# Minibinder variants against ribosomal RNA small subunit methyltransferase G

The target is ribosomal RNA small subunit methyltransferase G from Microthrixaceae.

Target sequence: MTDRFELDGDQIQSMLEVLGDAQSLGFLGQGPVERHIDHALGFAEAWSDARPVLAPARIADLGSGGGVPGLVLAVVTEAHLLLIDGKSKRTDWLAEAAWRLGVQSRVTVLNRPAEEVGQDPEWRGTCDVVVARSFAGPAPTAECAAGLVQRGGVVVVSEPPEVTDRWNALAAAPLGFGPALLVDLPGGHYAVLIARDEPLESRFPRTWAAQKKRPLFGL

Starting binder, the first reference: MKNHNFTPEQAKLAMILVRFRLRRTMRHAPDDEEAKKLYKELEGLYEKRRKGEKLTEEEKKRQDYIEERLKEKRKEMIRRLRERQRR

Predicted complex (target, then binder):
Amino acid sequence: MTDRFELDGDQIQSMLEVLGDAQSLGFLGQGPVERHIDHALGFAEAWSDARPVLAPARIADLGSGGGVPGLVLAVVTEAHLLLIDGKSKRTDWLAEAAWRLGVQSRVTVLNRPAEEVGQDPEWRGTCDVVVARSFAGPAPTAECAAGLVQRGGVVVVSEPPEVTDRWNALAAAPLGFGPALLVDLPGGHYAVLIARDEPLESRFPRTWAAQKKRPLFGL
Amino acid sequence: MKNHNFTPEQAKLAMILVRFRLRRTMRHAPDDEEAKKLYKELEGLYEKRRKGEKLTEEEKKRQDYIEERLKEKRKEMIRRLRERQRR
């Protein structure tokens, strides 16, 4: 199994149309589609720079929405993509988009809360990489990702353009991450969280209510 | 549709993917000067298409060769990286 570089014109056109349609449906931000694609590719660059997870077998996309970065990554890697979103309109769209892109055999779409997926033995700890763009604040994002990422795996979170202190307490949280690595790339800004080898306690990820009421770090 | 017949918009996206692949190659196989040269040449061919220029028959053949050669190199790079990860 290999990365697909040689995309035919039908696949390229399908990506332009699919992401444009996601914008029209309100599931993806306005602006040039190529900017969204560049941003999605930056996730792959970020995980490669920070840790050599260079050919991931499984990538989870938390709160996938209109399918960025997950659908783009499904096209440009050989990974199995786990696209997670709690809204049925979005997961129905993601399933259709995966078929239009020809990647449906490597895409699983889950209309479930991310913390429930992270407690499901089928998915818990199975992902080489977890990606998130605009999923939640740092603590809930790290907690939901901790349940999905394998030990030694990598979590990549999109960041606002300015350097922030959002991750300073991450390493002290009981989620098994080291200090976040902040990465600036042509496609965007990212925080990279590396899961250490120690097992994650079975109580994590907690329910969403617990995560909101008592975030593990930050506020 | 063949890559050398891309519209300007399709060529623009193809160039983004080529640049991404070049950066990954430079990170993980930095001594592969052939790959570096081929990616840069491929970017130039897509730049012609982005500008609306048609490729000559020789350029089309060259692009087909470059695409296949780079596909082989990517398969080998990934295989080596996966072997390292298992260790």

All structures and effects on binding come from computer predictions rather than measurements.

## p.Phe20Leu + p.Gln85Phe

Problem: What happens when binder helix 1 loses an aromatic ring and helix 3 gains one?

Solution: Predicted affinity falls. Leu20 keeps Phe20's contact with target Leu41 but trades Ala44 for Phe5 and Glu45. Phe85 rests against target Pro52 without glutamine's hydrogen bond to its backbone. Either change could be responsible.

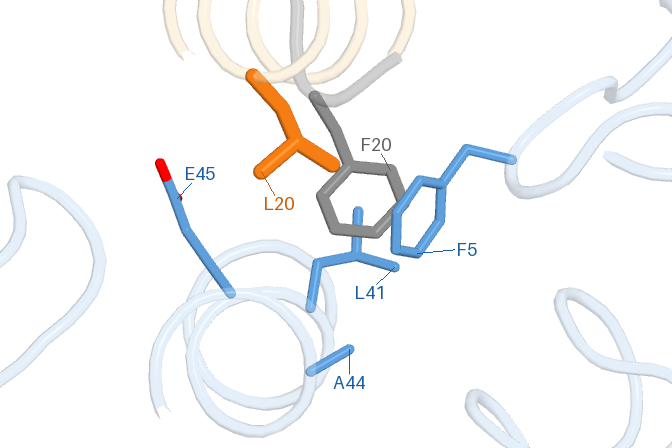
p.Phe20Leu near target Leu41 and Ala44, with the old side chain gray, the new one orange and target residues blue. Throughout, dashed lines are the polar contacts of just the one model drawn; the text counts only contacts that most of the models share.

## p.Leu13Met + p.Ile78Gln

Problem: How do methionine in helix 1 and glutamine in helix 3 fare?

Solution: The design ranks worse. The binder shifts, Met13 exchanges leucine's contact with target Ile12 for Glu34, and Gln78 reaches target Glu78. A longer side chain at 13 may fit the hydrophobic patch less well.

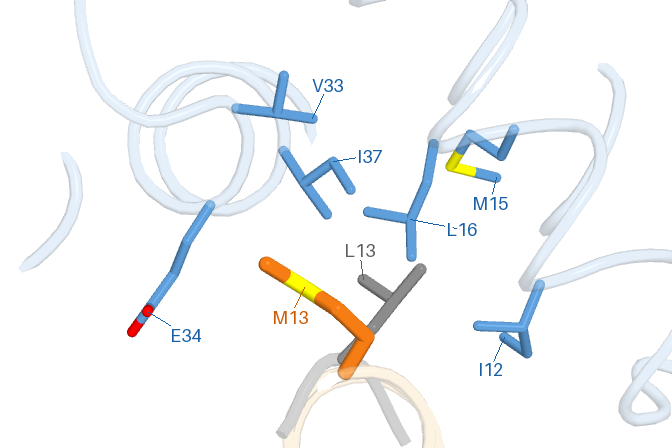
p.Leu13Met among target Ile12, Leu16, Glu34 and Ile37.

## p.Leu13Tyr + p.Arg82His

Problem: What about tyrosine at 13, with histidine in helix 3?

Solution: The pair is computed to be unfavorable. Tyr13 retains target Ile12 and Ile37 but loses Leu16. His82 gives up arginine's hold on target Met1, Ala55 and Glu78, including a hydrogen bond and a salt bridge. Both losses may matter.

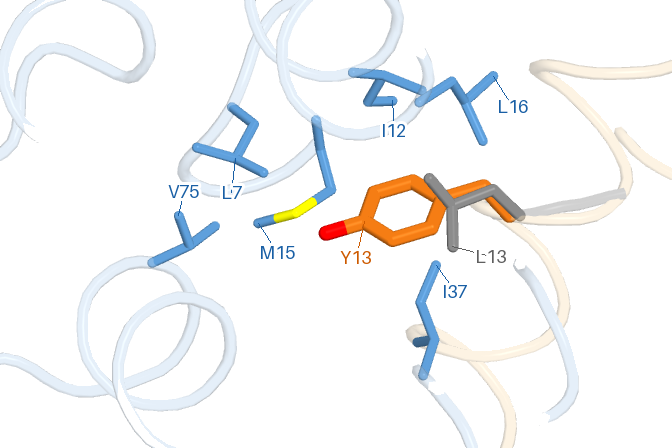
p.Leu13Tyr beside target Ile12, Leu16 and Ile37.

## p.Glu9Val + p.Gln10Asn

Problem: What follows from shortening two side chains early in helix 1?

Solution: Predicted affinity holds steady, and the reference stays. Val9 only grazes target Leu16, where glutamate packed, while Asn10 preserves the hydrogen bond to target Gln13. A new bond between binder Asn3 and target Asp10 may offset lost packing.

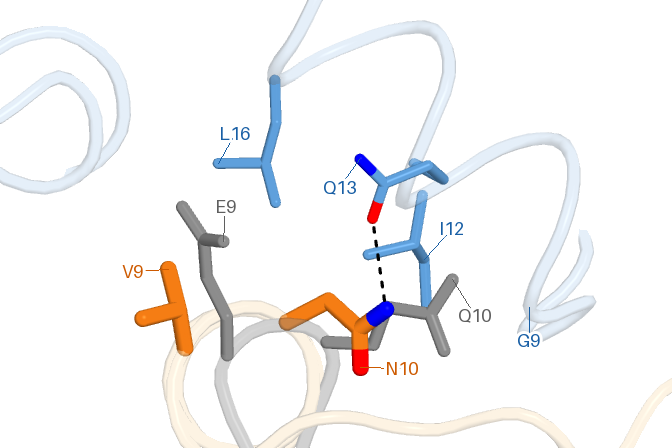
p.Glu9Val + p.Gln10Asn facing target Ile12, Gln13 and Leu16.

## p.His28Tyr + p.Ile78Glu

Problem: How do a larger ring in helix 1 and an acid in helix 3 compare with the reference?

Solution: They rank about level with it. Tyr28 keeps histidine's contact with target Leu54 and adds a hydrogen bond to the Ser48 backbone, without evident benefit. Glu78 makes no lasting contact, and isoleucine made little.

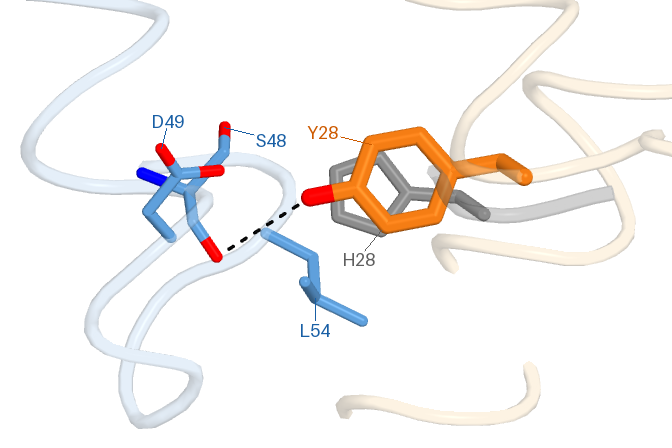
p.His28Tyr near target Ser48, Asp49 and Leu54.

## p.Arg21Val + p.Lys75Arg

Problem: What if helix 1 loses a positive charge while helix 3 swaps one for another?

Solution: The design is about as likely to bind, by the model. Val21 loses the salt bridge to target Asp3, and position 75 loses a faint contact with target Thr2. A new bridge from binder Arg27 to target Glu45 may compensate.

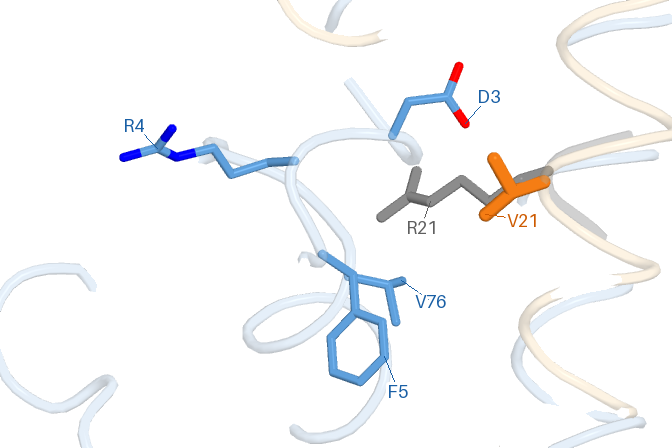
p.Arg21Val near target Asp3, Phe5 and Val76.

## p.His28Glu + p.Ile78His

Problem: What do glutamate at 28 and histidine at 78 do?

Solution: The ranking hardly moves. Glu28 largely lets go of target Leu54, while His78 settles against target Glu78. Both binder positions appear tolerant.

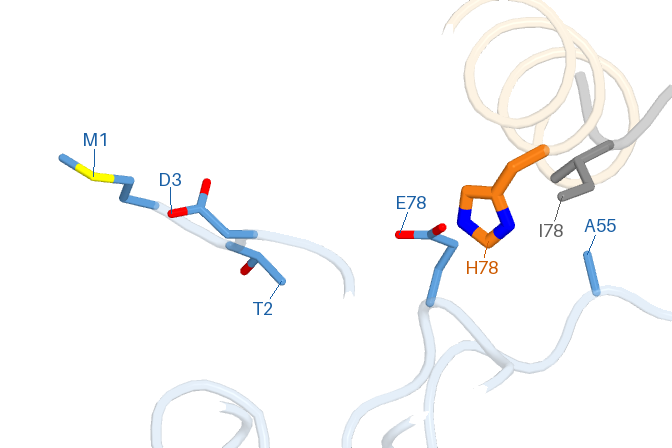
p.Ile78His near target Asp3, Ala55 and Glu78.

## p.Arg23Glu + p.Glu67Arg

Problem: What results from opposite charge reversals in helices 1 and 3?

Solution: The design is inferior by the score. Arg23 formed a salt bridge with target Glu45, whereas Glu23 puts two negative charges together. That repulsion probably outweighs any benefit from Arg67's new contact with target Asp8.

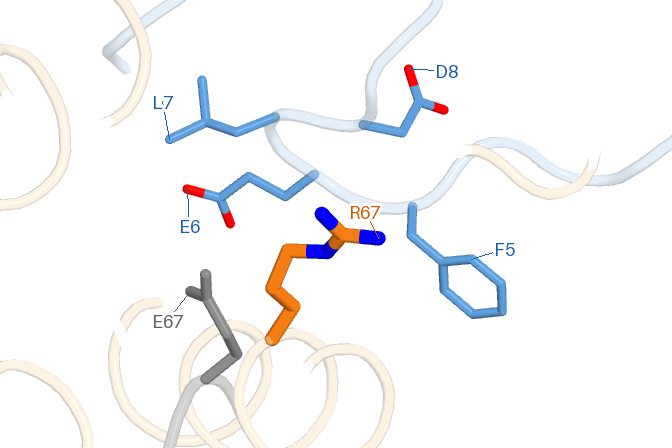
p.Glu67Arg beside target Glu6, Leu7 and Asp8.

## p.Tyr39Gln + p.Arg74Pro

Problem: How does the binder respond to glutamine in helix 2 and proline in helix 3?

Solution: Predicted affinity falls sharply, and the binder cannot be placed reliably. Tyr39 had no stable contact and Arg74 only brushed target Asp3, Arg4 and Glu6, so contacts explain little. Proline may disrupt helix 3, although losing the tyrosine could also harm the fold.

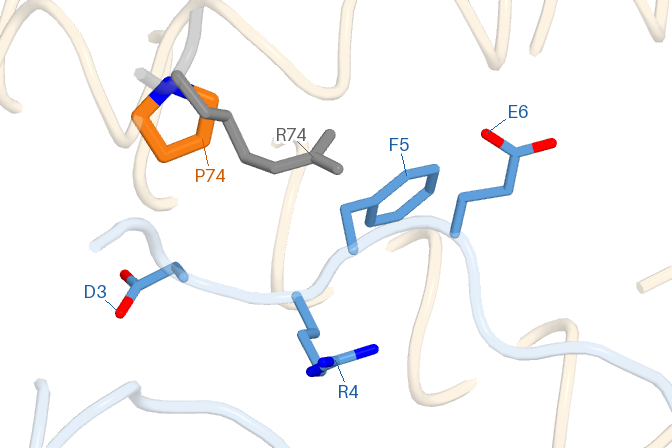
p.Arg74Pro overlaid on the reference pose, near target Asp3, Arg4 and Glu6.

## p.Gln10Ala + p.Glu67Arg

Problem: What if Arg67 is paired with alanine in helix 1?

Solution: Predicted affinity rises, making this the reference. Ala10 gives up packing on target Ile12 and the hydrogen bond to Gln13, while Arg67 again meets target Asp8. The binder shifts, and its Arg27 and Arg74 form salt bridges with target Glu45 and Glu78, respectively. The small alanine may permit this repositioning.

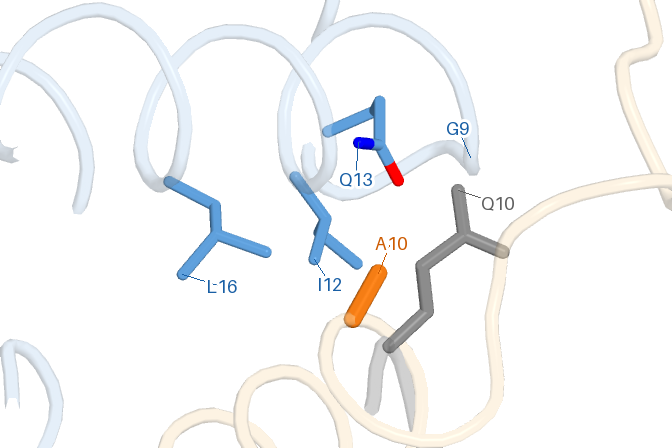
p.Gln10Ala facing target Ile12, Gln13 and Leu16.

## p.Met1Asn + p.Arg67Asp

Problem: What comes of a polar first residue and an acid at 67?

Solution: The pair is computed to be roughly neutral and is not kept. Asn1 loses a marginal contact with target Asp10. Asp67 leaves target Asp8 and merely skims Glu6, suggesting that positive charge at 67 is dispensable.

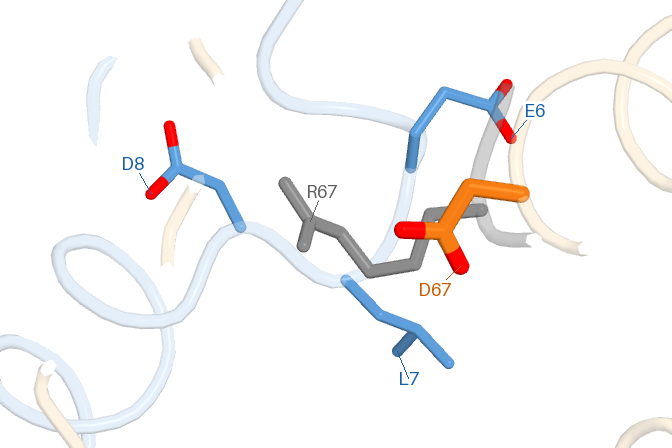
p.Arg67Asp beside target Glu6, Leu7 and Asp8.

## p.Lys75Met + p.Arg82Glu

Problem: What is the effect of making helix 3 less positive?

Solution: Binding becomes less likely, by the model. Position 75 stays peripheral. Glu82 touches target Ala55 but cannot donate arginine's hydrogen bonds to the Ala55 and Pro56 backbone. This may explain the decline, along with lost salt bridges from binder Arg27 and Arg74.

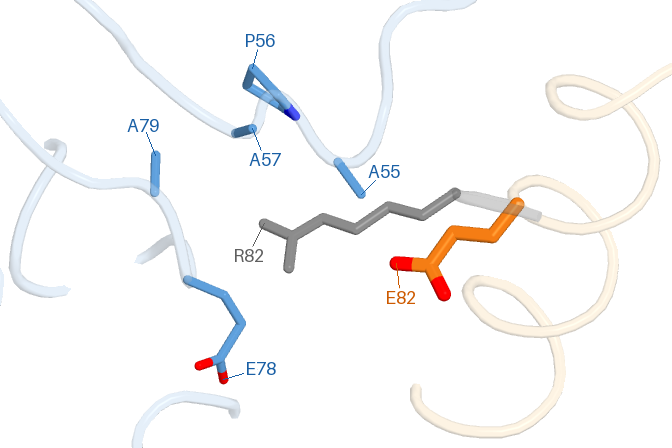
p.Arg82Glu near target Ala55, Pro56 and Glu78.

## p.Leu13Tyr + p.Arg84Tyr

Problem: How do tyrosines in helices 1 and 3 perform?

Solution: The design ranks far worse. Tyr13 trades target Met15 and Leu16 for Glu34, and binder Leu17 loses target Leu7. Tyr84 adds contact with target Val53. Both designs carrying Tyr13 decline, suggesting that its ring is too bulky here.

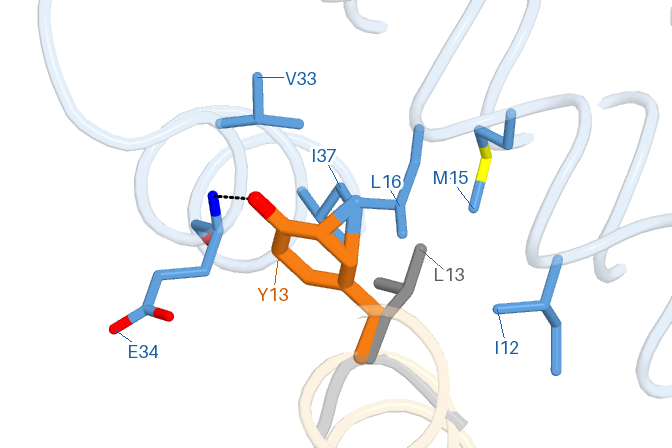
p.Leu13Tyr among target Ile12, Met15, Leu16 and Ile37.

## p.Arg24Leu + p.Tyr39Trp

Problem: What do leucine in helix 1 and tryptophan in helix 2 bring?

Solution: The design is superior by the score and becomes the reference. Leu24 lies against target Glu45, giving up hydrogen bonds to Ser48 and the Leu54 backbone. Trp39 reaches target Leu7, which tyrosine did not, and binder Val18 joins it. Covering this hydrophobic residue may outweigh the lost polar contacts, though neither change is tested alone.

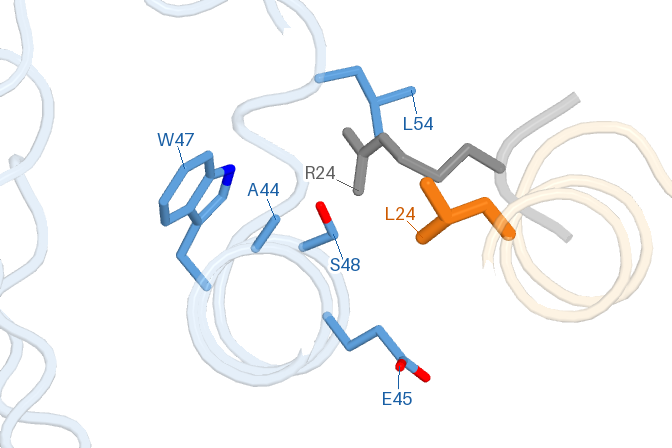
p.Arg24Leu near target Glu45, Ser48 and Leu54.

## p.Leu13Val + p.Arg49Gln

Problem: What about valine at 13, with glutamine in helix 2?

Solution: The pair is computed to be favorable and joins the reference. Val13 keeps target Ile12, Leu16 and Ile37 while exchanging Met15 for Glu34, and binder Lys12 regains its salt bridge to target Glu34. Position 49 has no lasting contact before or after, so valine's compact fit is the likelier cause.

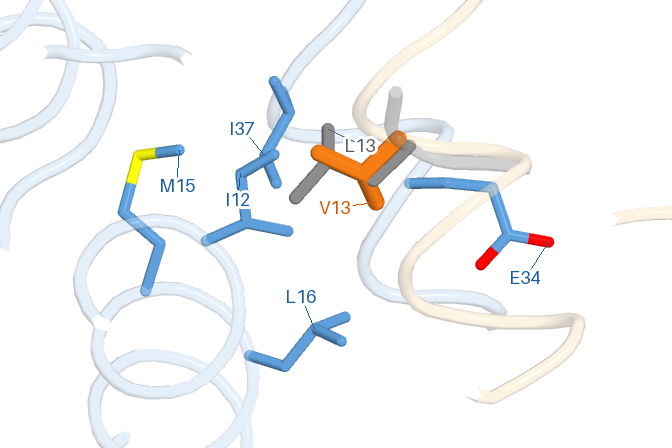
p.Leu13Val among target Ile12, Leu16, Glu34 and Ile37.

## p.Arg21Ile + p.Arg27His

Problem: What happens when two helix 1 arginines are replaced?

Solution: Predicted affinity falls steeply. Ile21 touches target Phe5 but loses the Glu6 salt bridge and the hydrogen bond to the Val76 backbone. His27 bonds to the target's Ser48 backbone instead of bridging Glu45 and Asp49. The earlier loss of Arg21 may have been tolerated because Arg27 remained.

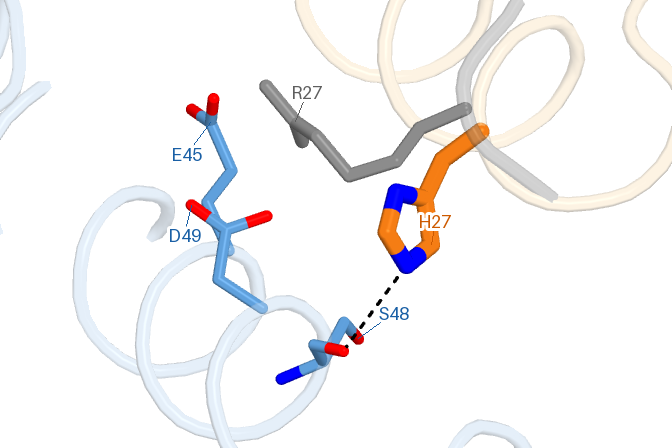
p.Arg27His facing target Glu45, Ser48 and Asp49.

## p.Val13Thr + p.Arg27Asp

Problem: How do a hydroxyl and an acid in helix 1 fare?

Solution: They rank worse than the reference. Thr13 resembles valine in shape but is more polar, and retains only target Ile12. Asp27 replaces two salt bridges with a negative charge beside target Asp49. Poorer packing and repulsion probably both contribute.

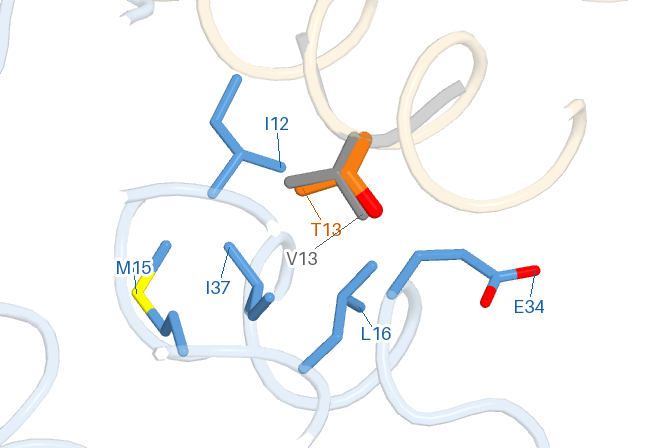
p.Val13Thr among target Ile12, Leu16 and Ile37.

## p.Phe6Leu + p.Phe20Met

Problem: What if the binder's opening loop and helix 1 each lose a phenylalanine?

Solution: Predicted affinity is essentially unchanged, so the reference stays. Leu6 leaves target Ile12 and only grazes Gly9, while Met20 keeps target Leu41 and trades Ala44 for Glu45. The binder shifts, and new hydrogen bonds from its Asn3 to the target backbone at Leu7 and Gly9 may compensate.

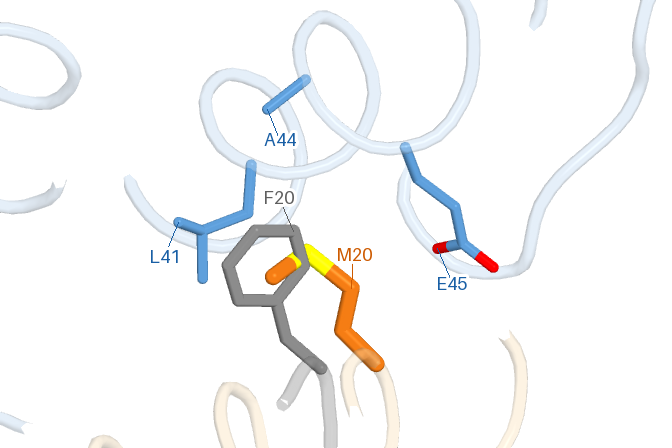
p.Phe20Met beside target Leu41, Ala44 and Glu45.

## What the predictions favor

The best design carries p.Gln10Ala + p.Leu13Val + p.Arg24Leu + p.Tyr39Trp + p.Arg49Gln + p.Glu67Arg and ranks far better than the start.

Its sequence: MKNHNFTPEAAKVAMILVRFRLRLTMRHAPDDEEAKKLWKELEGLYEKQRKGEKLTEEEKKRQDYIRERLKEKRKEMIRRLRERQRR

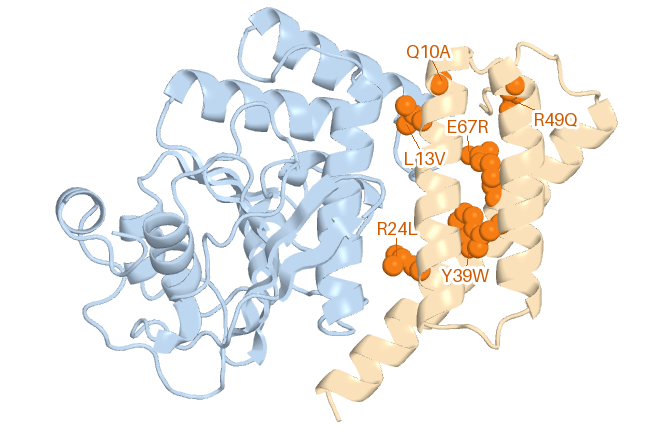
The final complex, with the target pale blue, the binder pale orange and side chains differing from the start as orange spheres.

Because changes come in pairs, preferences at single positions are inferences. The predictions favor a hydrophobic face on binder helix 1: compact Val13 against target Ile12, Leu16 and Ile37, and Leu17 and Phe20 against target Leu41, with methionine apparently tolerated at 20. They also favor small Ala10, nonpolar Leu24, and a large Trp39 that covers target Leu7 from helix 2.

Around this face, they favor positive side chains opposite the target's acids. Binder Lys12 pairs with target Glu34, Arg21 with Glu6, Arg23 with Glu45, and Arg27 with Glu45 and Asp49. From helix 3, binder Lys71 pairs with target Asp3, and Arg74 with Glu6 and Glu78. Binder positions 28, 67 and 78 seem more permissive.

The predictions argue against long, bulky or polar residues at binder position 13, acids at 23 or 27, removing Arg21 and Arg27 together, replacing Arg82 with histidine or glutamate, and proline within helix 3.